Biochemist: Which surface of the flagellar protein FlgN does this 64-residue minibinder cover?

The target sequence is MSIQTDTSAQVDFLDAQCADFQQMQGLGRRQRECLIRDDLEGLSEAMTQMQELMVKVRVRQRDMAPGLTHHVRRQPEVAERVERLRHLIESISQVRTQSETAAQHLLGETRAELDQSNRQRKATRGYGLPARVNEPRFTDGFR

The starting binder is MLSFSEKFIKKILFKKYKILFRFLIDLIDSINNPPFVFQPKYSEEEKKEFEEERKEHKEILKYD

This is the structural model for those sequences.
Amino acid sequence: MSIQTDTSAQVDFLDAQCADFQQMQGLGRRQRECLIRDDLEGLSEAMTQMQELMVKVRVRQRDMAPGLTHHVRRQPEVAERVERLRHLIESISQVRTQSETAAQHLLGETRAELDQSNRQRKATRGYGLPARVNEPRFTDGFR
Amino acid sequence: MLSFSEKFIKKILFKKYKILFRFLIDLIDSINNPPFVFQPKYSEEEKKEFEEERKEHKEILKYD
């Protein structure tokens, strides 16, 4: 099969890419929803599915993209699909921006809780906080 | 007994932290890989910040 001499093969490649990018759009939206809901199991599932899909897209891109020469990309049916793909990528990027913001907020909150937990752990072990090292106290959170 | 509860809560928090940090790393990797023609989200400075967080993530997990 000659990729460089067959516009139909490039159209089929671009149609497959668009279909998979539509799936990525759906997964990205699900990831955003999971982040909003603090649904870590759903997020982890969507992350696995996204990684599998990204591998598929990357392999197809690597194998077929060399056939998208300057001349081929000017053909109307190819240009139309390249433009559709560009719009899908822009939409996915917008959702990812929102998801990044939500994930950063959750990550910061989680880190703060971990830091607080570690501080409580040290106090429970009788580890001296500044100026309190010599009061061995059994603590059940009431002091 | 509070040690019991603290270990359980800490384990949940580490799992949450790990998943969220993996998500952000996956996001950066998807932007840096040519098959995703996204406008770059992260500057070189932001990428450095994520690498520093990755180091801190490893340090936090060592204490568990």
């Amino acid at each position: 099969m000659s990729i460089q001499t067959d516009t139909s093969a490039q159209v089929d490649f671009l149609d497959a890419q668009c279909a998979d990018f539509q799936q990525m759009q759906g997964l990205g939206r699900r990831q955003r929803e999971c982040l909003i809901r603090d649904d870590l199991e759903g997020l982890s599932e969507a992350m696995t599915q996204m990684q599998e899909l990204m591998v598929k897209v990357r392999v197809r891109q690597r194998d077929m993209a060399p056939g998208l020469t300057h001349h081929v990309r000017r053909q109307p049916e190819v240009a139309e699909r390249v433009e559709r793909l560009r719009h899908l990528i822009e939409s996915i990027s917008q959702v990812r921006t929102q998801s990044e913001t939500a994930a950063q907020h959750l990550l910061g909150e989680t880190r703060a809780e971990l830091d607080q937990s570690n501080r409580q752990r040290k106090a429970t072990r009788g580890y001296g906080l500044p100026a309190r090292v010599n009061e061995p106290r059994f603590t059940d959170g009431f002091r | 007994m509070l040690s019991f509860s603290e270990k359980f809560i800490k384990k949940i928090l580490f799992k949450k932290y790990k998943i969220l940090f993996r998500f952000l790393i996956d996001l950066i990797d998807s932007i840096n890989n040519p098959p995703f023609v996204f406008q770059p989200k992260y500057s070189e400075e932001e990428k450095k910040e994520f690498e520093e967080e990755r180091k801190e993530h490893k340090e936090i997990l060592k204490y568990d």

Structural biologist: It covers a long, mostly helical surface, where leucines and methionines lie among charged and polar residues. The binder's first helix runs along it, and the following loop reaches a hydrophobic patch around target F21, M24 and I89. All structures and binding outcomes here are computed predictions, with no measurement behind them.

Biochemist: The first candidate is I19F, in the first helix, where the isoleucine only grazes target L40, L43 and M47. What happens?

Structural biologist: Predicted binding is sharply reduced, and the starting design stays. The binder cannot be placed reliably, so there are no new contacts to read. The ring may be too bulky for that space.

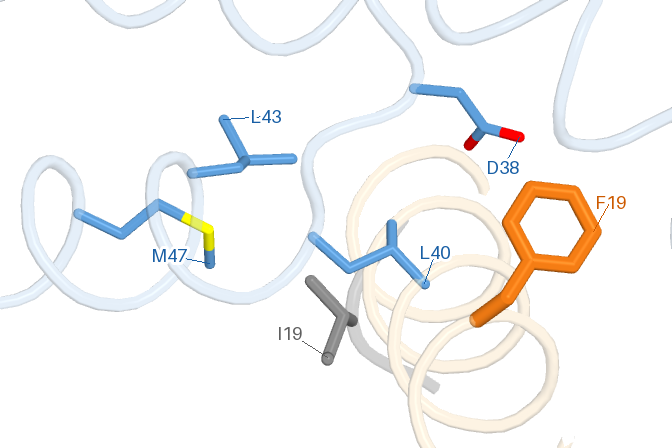
I19F overlaid on the earlier pose, with the old side chain gray, the new one orange and target D38, L40, L43 and M47 blue. Only one of the repeated predictions is pictured each time, with dashes for its possible hydrogen bonds; a bond that most other predictions lack is treated as absent in the text.

Biochemist: What about K16L with S30N? In the first helix, K16 forms a salt bridge with target D38 and rests against L40 and T110, while S30 hydrogen-bonds to target R96.

Structural biologist: The pair is predicted to weaken binding greatly, and no dependable pose emerges. Disturbing two polar anchors could explain it, though their shares cannot be separated.

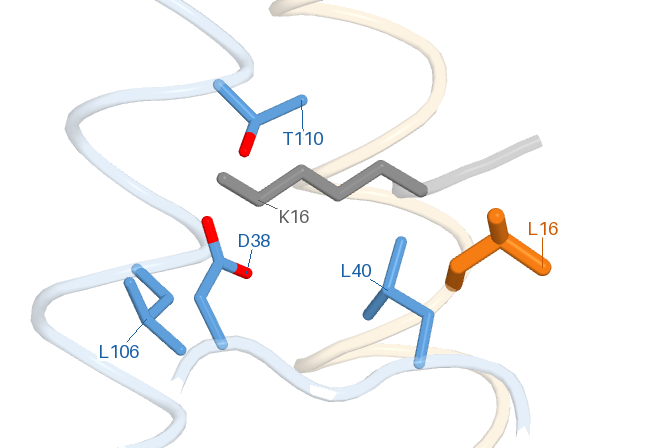
K16L overlaid on the earlier pose, with target D38, L40, L106 and T110.

Biochemist: In the same helix, K10 hydrogen-bonds to target N118 near R121, and binder F21 leans on target L107. How do K10E and F21A fare?

Structural biologist: Predicted binding is improved, making this the best design so far. The pose shifts, E10 forms a salt bridge with target R121, and A21 hardly reaches L107. Turning repulsion into attraction plausibly helps, even though binder E53 now approaches the like-charged target E100, but neither substitution is tested alone.

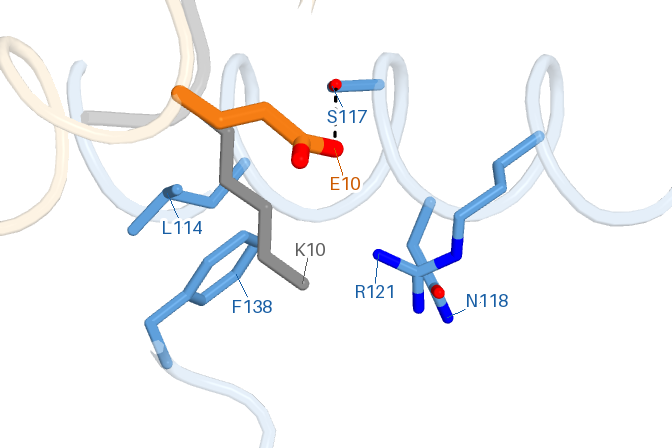
K10E with target L114, S117, N118 and R121.

Biochemist: On that background come V37P and H57L. V37, in the loop, has no lasting target contact, and H57, in the second helix, brushes target L107.

Structural biologist: Together they are predicted to strengthen binding, and both carry forward. P37 nestles against target F21, Q61 and I89, while L57 still only brushes L107. Proline may add packing and stiffen the loop, though the leucine could contribute too.

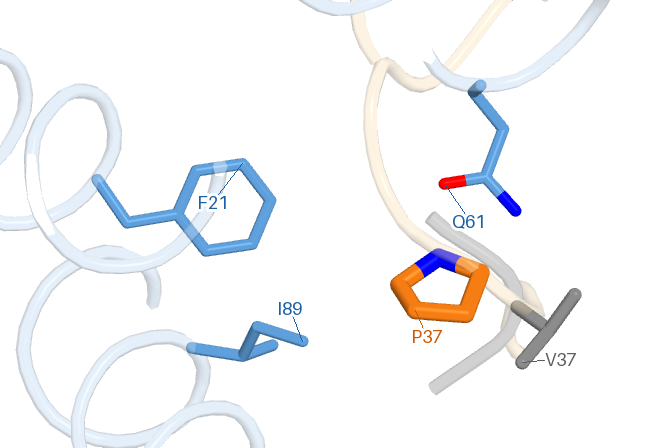
V37P with target F21, Q61 and I89.

Biochemist: Next are E10L and F23Y. E10 pairs with target R121, and F23, in the first helix, sits among target Q31, L35, L43, M47, S99 and A103.

Structural biologist: Predicted binding is essentially unchanged, so neither is kept. Y23 fills the same pocket, while L10 merely skims target L114 and S117. The salt bridge seems dispensable, unless the tyrosine compensates for its loss.

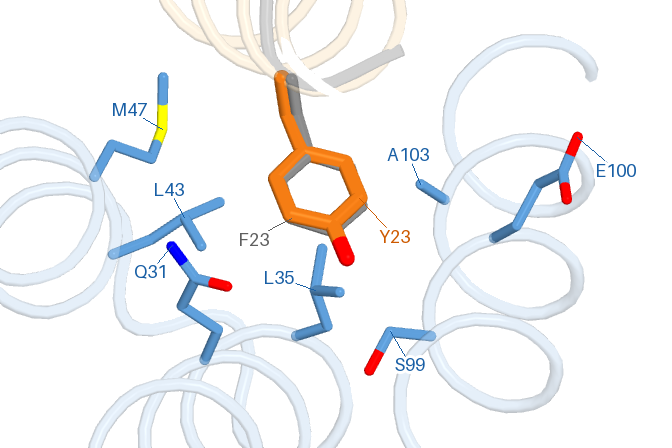
F23Y with target Q31, L35, L43, M47, S99 and A103.

Biochemist: Its neighbor L24 lies against target E100, A103 and Q104. What does L24W do?

Structural biologist: It is predicted to weaken binding severely. Tryptophan meets target Q104 and L107, and binder L13 and L20 lose their respective contacts with target T110 and A103. The large ring probably upsets the seating of the helix.

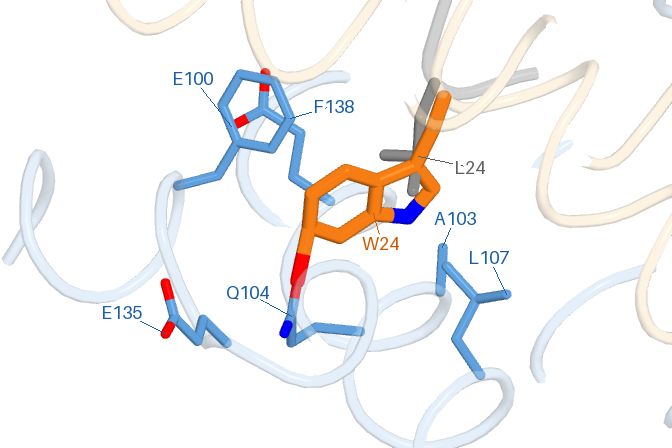
L24W with target E100, A103, Q104 and L107.

Biochemist: And F23Y alone, in that pocket around target L35, L43 and M47?

Structural biologist: Predicted binding holds level, and F23 stays. Tyrosine has the same neighbors, so the pocket appears to accept a hydroxyl without rewarding it. That also suggests E10L costs little.

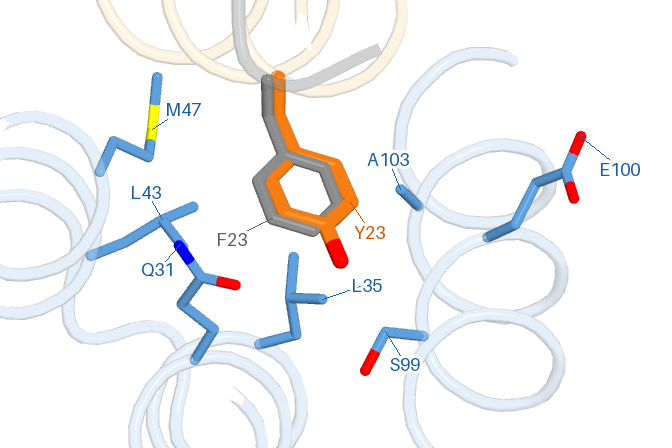
F23Y with target Q31, L35, L43 and M47.

Biochemist: Another candidate combines K16R and L27M. K16 contacts target D38 and L40, and L27, farther along the helix, rests on target R96 and E100.

Structural biologist: There is no real change in predicted binding, and neither is adopted. R16 keeps the salt bridge and adds a hydrogen bond to target T110, while M27 has leucine's partners. Contacts elsewhere are both gained and lost, perhaps balancing out.

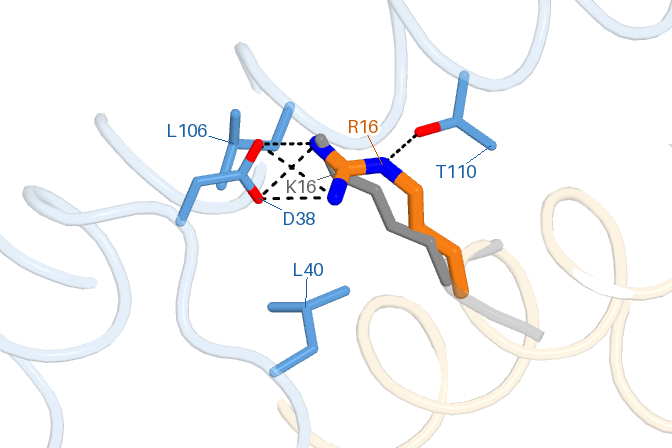
K16R with target D38, L40, L106 and T110.

Biochemist: In the loop, F38 only just reaches target R86. How does F38W compare?

Structural biologist: Predicted binding is about the same, so phenylalanine remains. Tryptophan settles against target V82, L85 and I89, and the contacts don't explain why this brings no benefit.

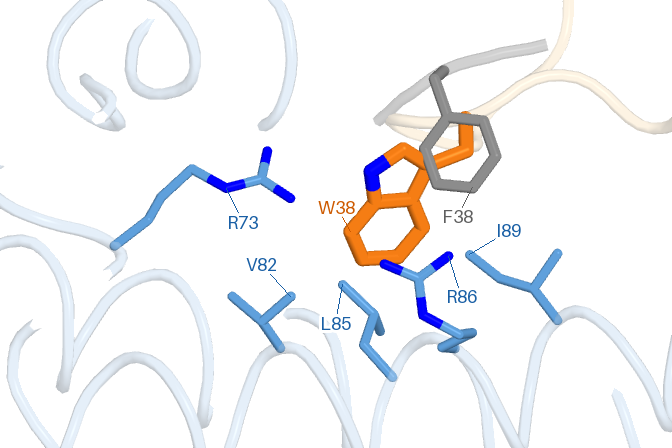
F38W with target V82, L85, R86 and I89.

Biochemist: What of Y17N with L20I? Midway along the first helix, Y17 covers target L107, T110, R111 and L114, and L20 meets target A103, L106 and L107.

Structural biologist: Predicted binding is greatly reduced. I20 retains those partners, but N17 reaches only target L107 and T110. Losing the broad aromatic surface is a likely cause, although both new residues also suit a helix less well.

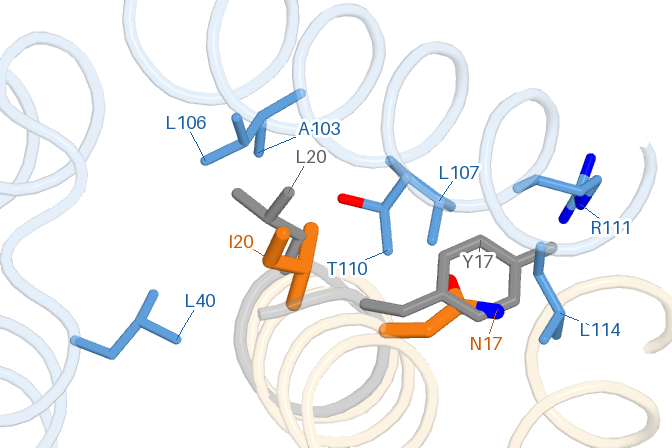
Y17N and L20I with target A103, L106, L107, T110, R111 and L114.

Biochemist: Take L27K by itself, replacing the leucine against target R96 and E100.

Structural biologist: That leaves predicted binding roughly unchanged, and it is not kept. Lysine touches both residues and adds a salt bridge to target E100. The attraction may do little more than repay the cost of drawing the charges out of water.

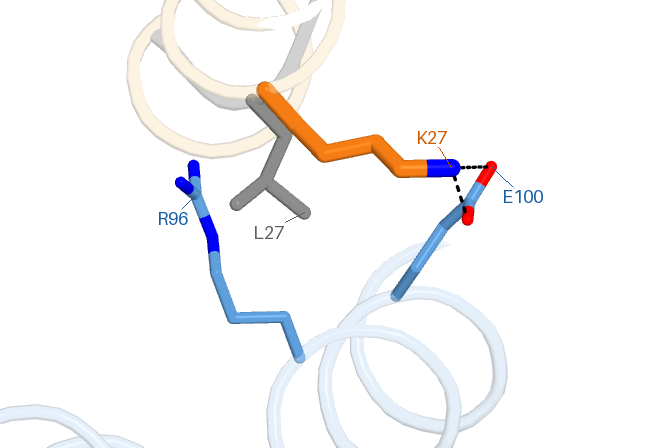
L27K with target R96 and E100.

Biochemist: Now Y17Q and F36S. Y17 spans target L107, T110, R111 and L114, while the loop's F36 sits against target F21, I89 and I92.

Structural biologist: These are predicted to weaken binding by a wide margin. The binder takes a different pose, with Q17 faintly touching target Q31, R96 and S99, and S36 lacking a stable partner. Removing two separate aromatic anchors probably undoes the original arrangement.

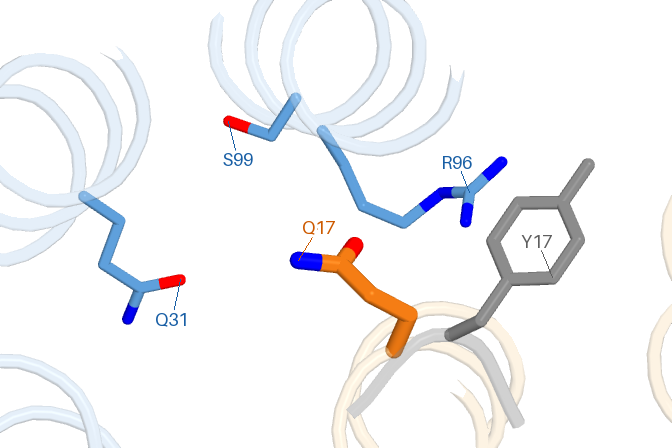
Y17Q with target Q31, R96 and S99, the old binder overlaid on the new pose.

Biochemist: How about L20Y with L27E? L20 lies on target A103, L106 and L107, and L27 on target R96 and E100.

Structural biologist: Predicted binding stays much as it is, and both leucines remain. Y20 leaves target A103 but reaches L35, L40 and L43 and hydrogen-bonds to D38, while E27 forms a salt bridge with target R96. This may be an equally good alternative fit, or a gain offsetting a loss.

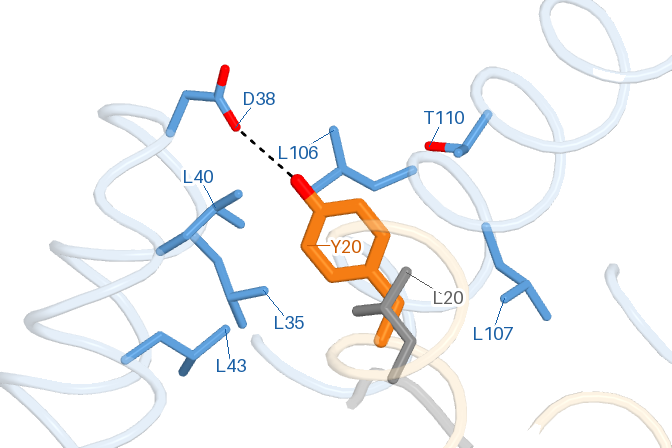
L20Y with target L35, D38, L40, L43, L106 and L107.

Biochemist: F23I changes the residue enclosed by target Q31, L35, L43, M47, S99 and A103. What follows?

Structural biologist: A large reduction in predicted binding. Of those partners, isoleucine retains only L43 and M47. Since tyrosine is tolerated, the pocket seems to need an aromatic ring's reach to engage both walls.

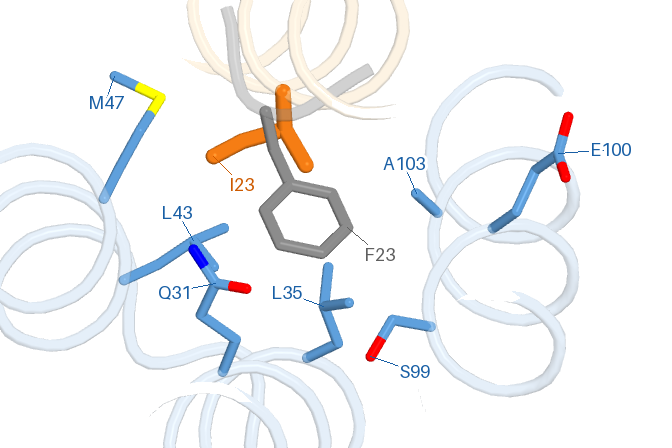
F23I with target Q31, L35, L43, M47, S99 and A103.

Biochemist: Consider L2W and Y17D. L2, at the start of the first helix, touches target R121, and Y17 again covers target L107, T110, R111 and L114.

Structural biologist: This candidate is predicted to weaken binding. W2 makes no persistent contact, and D17 holds only target L107. Lost packing at binder position 17 fits the asparagine and glutamine results, though each comes with a second substitution.

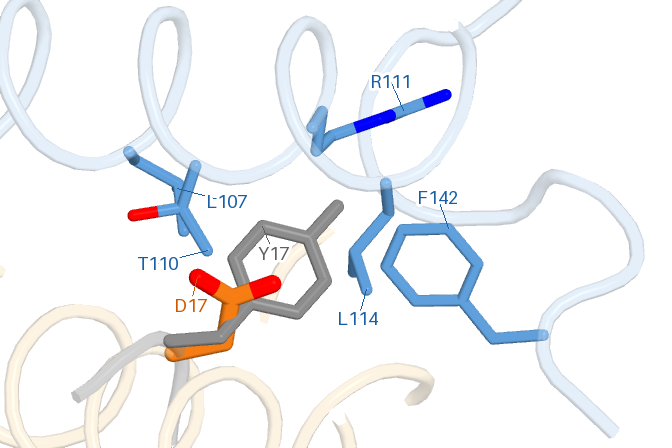
Y17D with target L107, T110, R111 and L114.

Biochemist: F14, in the first helix, rests on target L114. What is the effect of F14K?

Structural biologist: It is predicted to strengthen binding, giving a new best design so far. Lysine scarcely touches target L114, while Y63, near the binder's end, now lies against it. Removing the ring may make room for Y63, and lysine probably suits a partly exposed position.

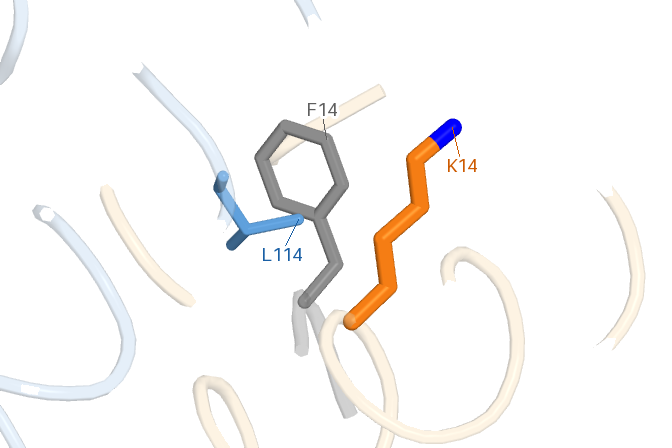
F14K with target L114.

Biochemist: With K14 in place, what about I28P? I28 is in the first helix and makes no consistent target contact.

Structural biologist: Predicted binding is reduced. Proline makes no steady contact either, so direct interactions don't explain it. It lacks a backbone amide hydrogen and probably distorts the helix carrying the interface.

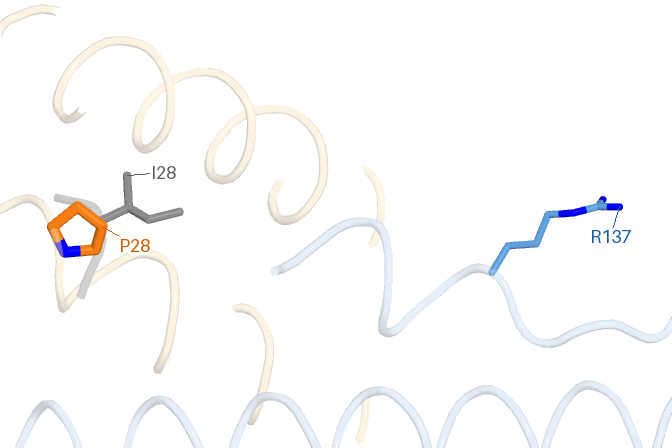
I28P with target R137.

Biochemist: And L24M with P37S? L24 meets target E100, A103 and Q104, and P37 now sits against target Q61 and I89.

Structural biologist: The combination is predicted to weaken binding. M24 keeps the same partners, but S37 only grazes target Q61, and binder L20 and I60 lose their respective contacts with target A103 and L107. A looser loop, a poorer fit of methionine, or both could be responsible.

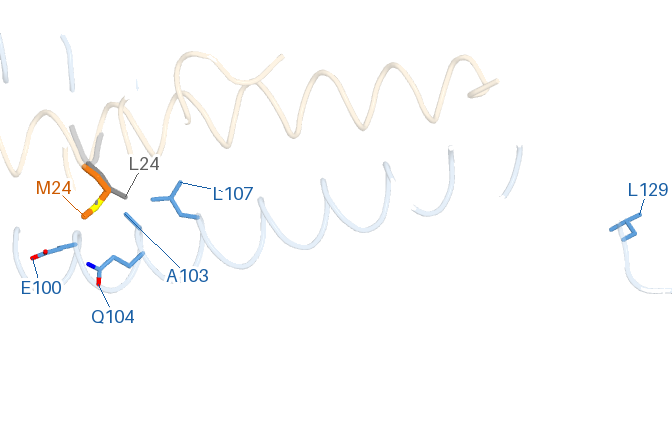
L24M with target E100, A103, Q104 and L107.

Biochemist: What do L13H and L27A do? L13, in the first helix, contacts target T110, E113 and L114, and L27 now rests on target E100.

Structural biologist: Predicted binding is practically unchanged, so neither carries forward. H13 retains target E113 and L114, and A27 still reaches target E100. Neither position appears to require leucine specifically.

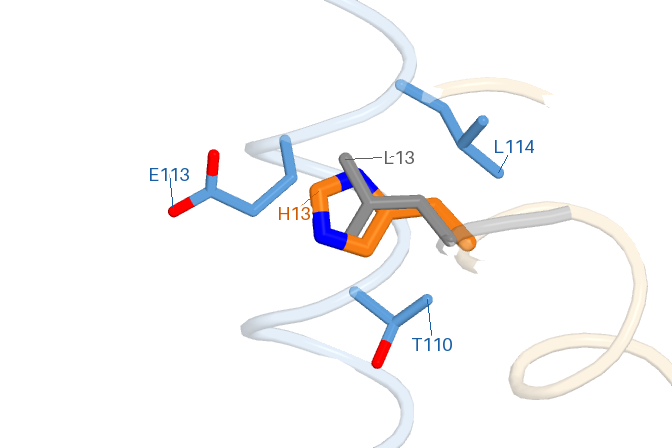
L13H with target T110, E113 and L114.

Biochemist: Which design comes out best overall?

Structural biologist: The one carrying K10E, F14K, F21A, V37P and H57L. Its interface is modelled with confidence, and its predicted binding is greatly improved over the start.

Its sequence is MLSFSEKFIEKILKKKYKILARFLIDLIDSINNPPFPFQPKYSEEEKKEFEEERKELKEILKYD

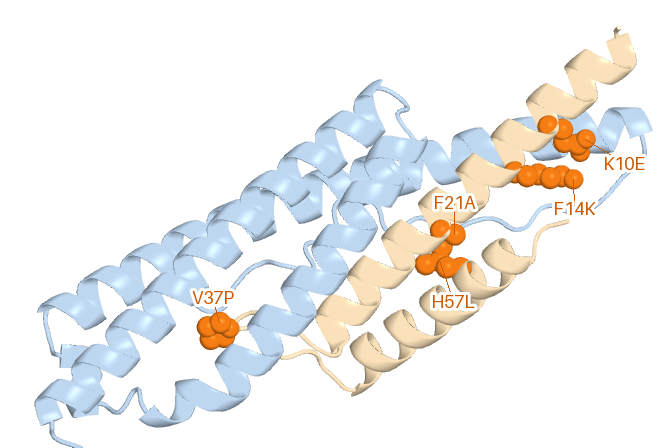
The whole final complex, with the target pale blue, the binder pale orange and side chains that differ from the start as orange spheres.

Biochemist: So what does this target want from a binder?

Structural biologist: The predictions favor an unbroken helix with closely fitted hydrophobic side chains. Binder position 23 needs an aromatic ring, phenylalanine or tyrosine, between target L35, M47 and A103, and leucine suits position 24. Paired substitutions suggest, less directly, keeping Y17 across target L107 to L114, a positive residue at 16 beside target D38, and the loop's F36 and P37 around target I89.

At the binder's margins, they favor lysine over phenylalanine at 14 and possibly no positive charge at 10, facing target R121. Position 27 accepts varied chemistry, and extra contacts at 38 bring no predicted gain. They disfavor bulky rings at 19 and 24, isoleucine at 23, small polar residues at 17 and proline within the first helix.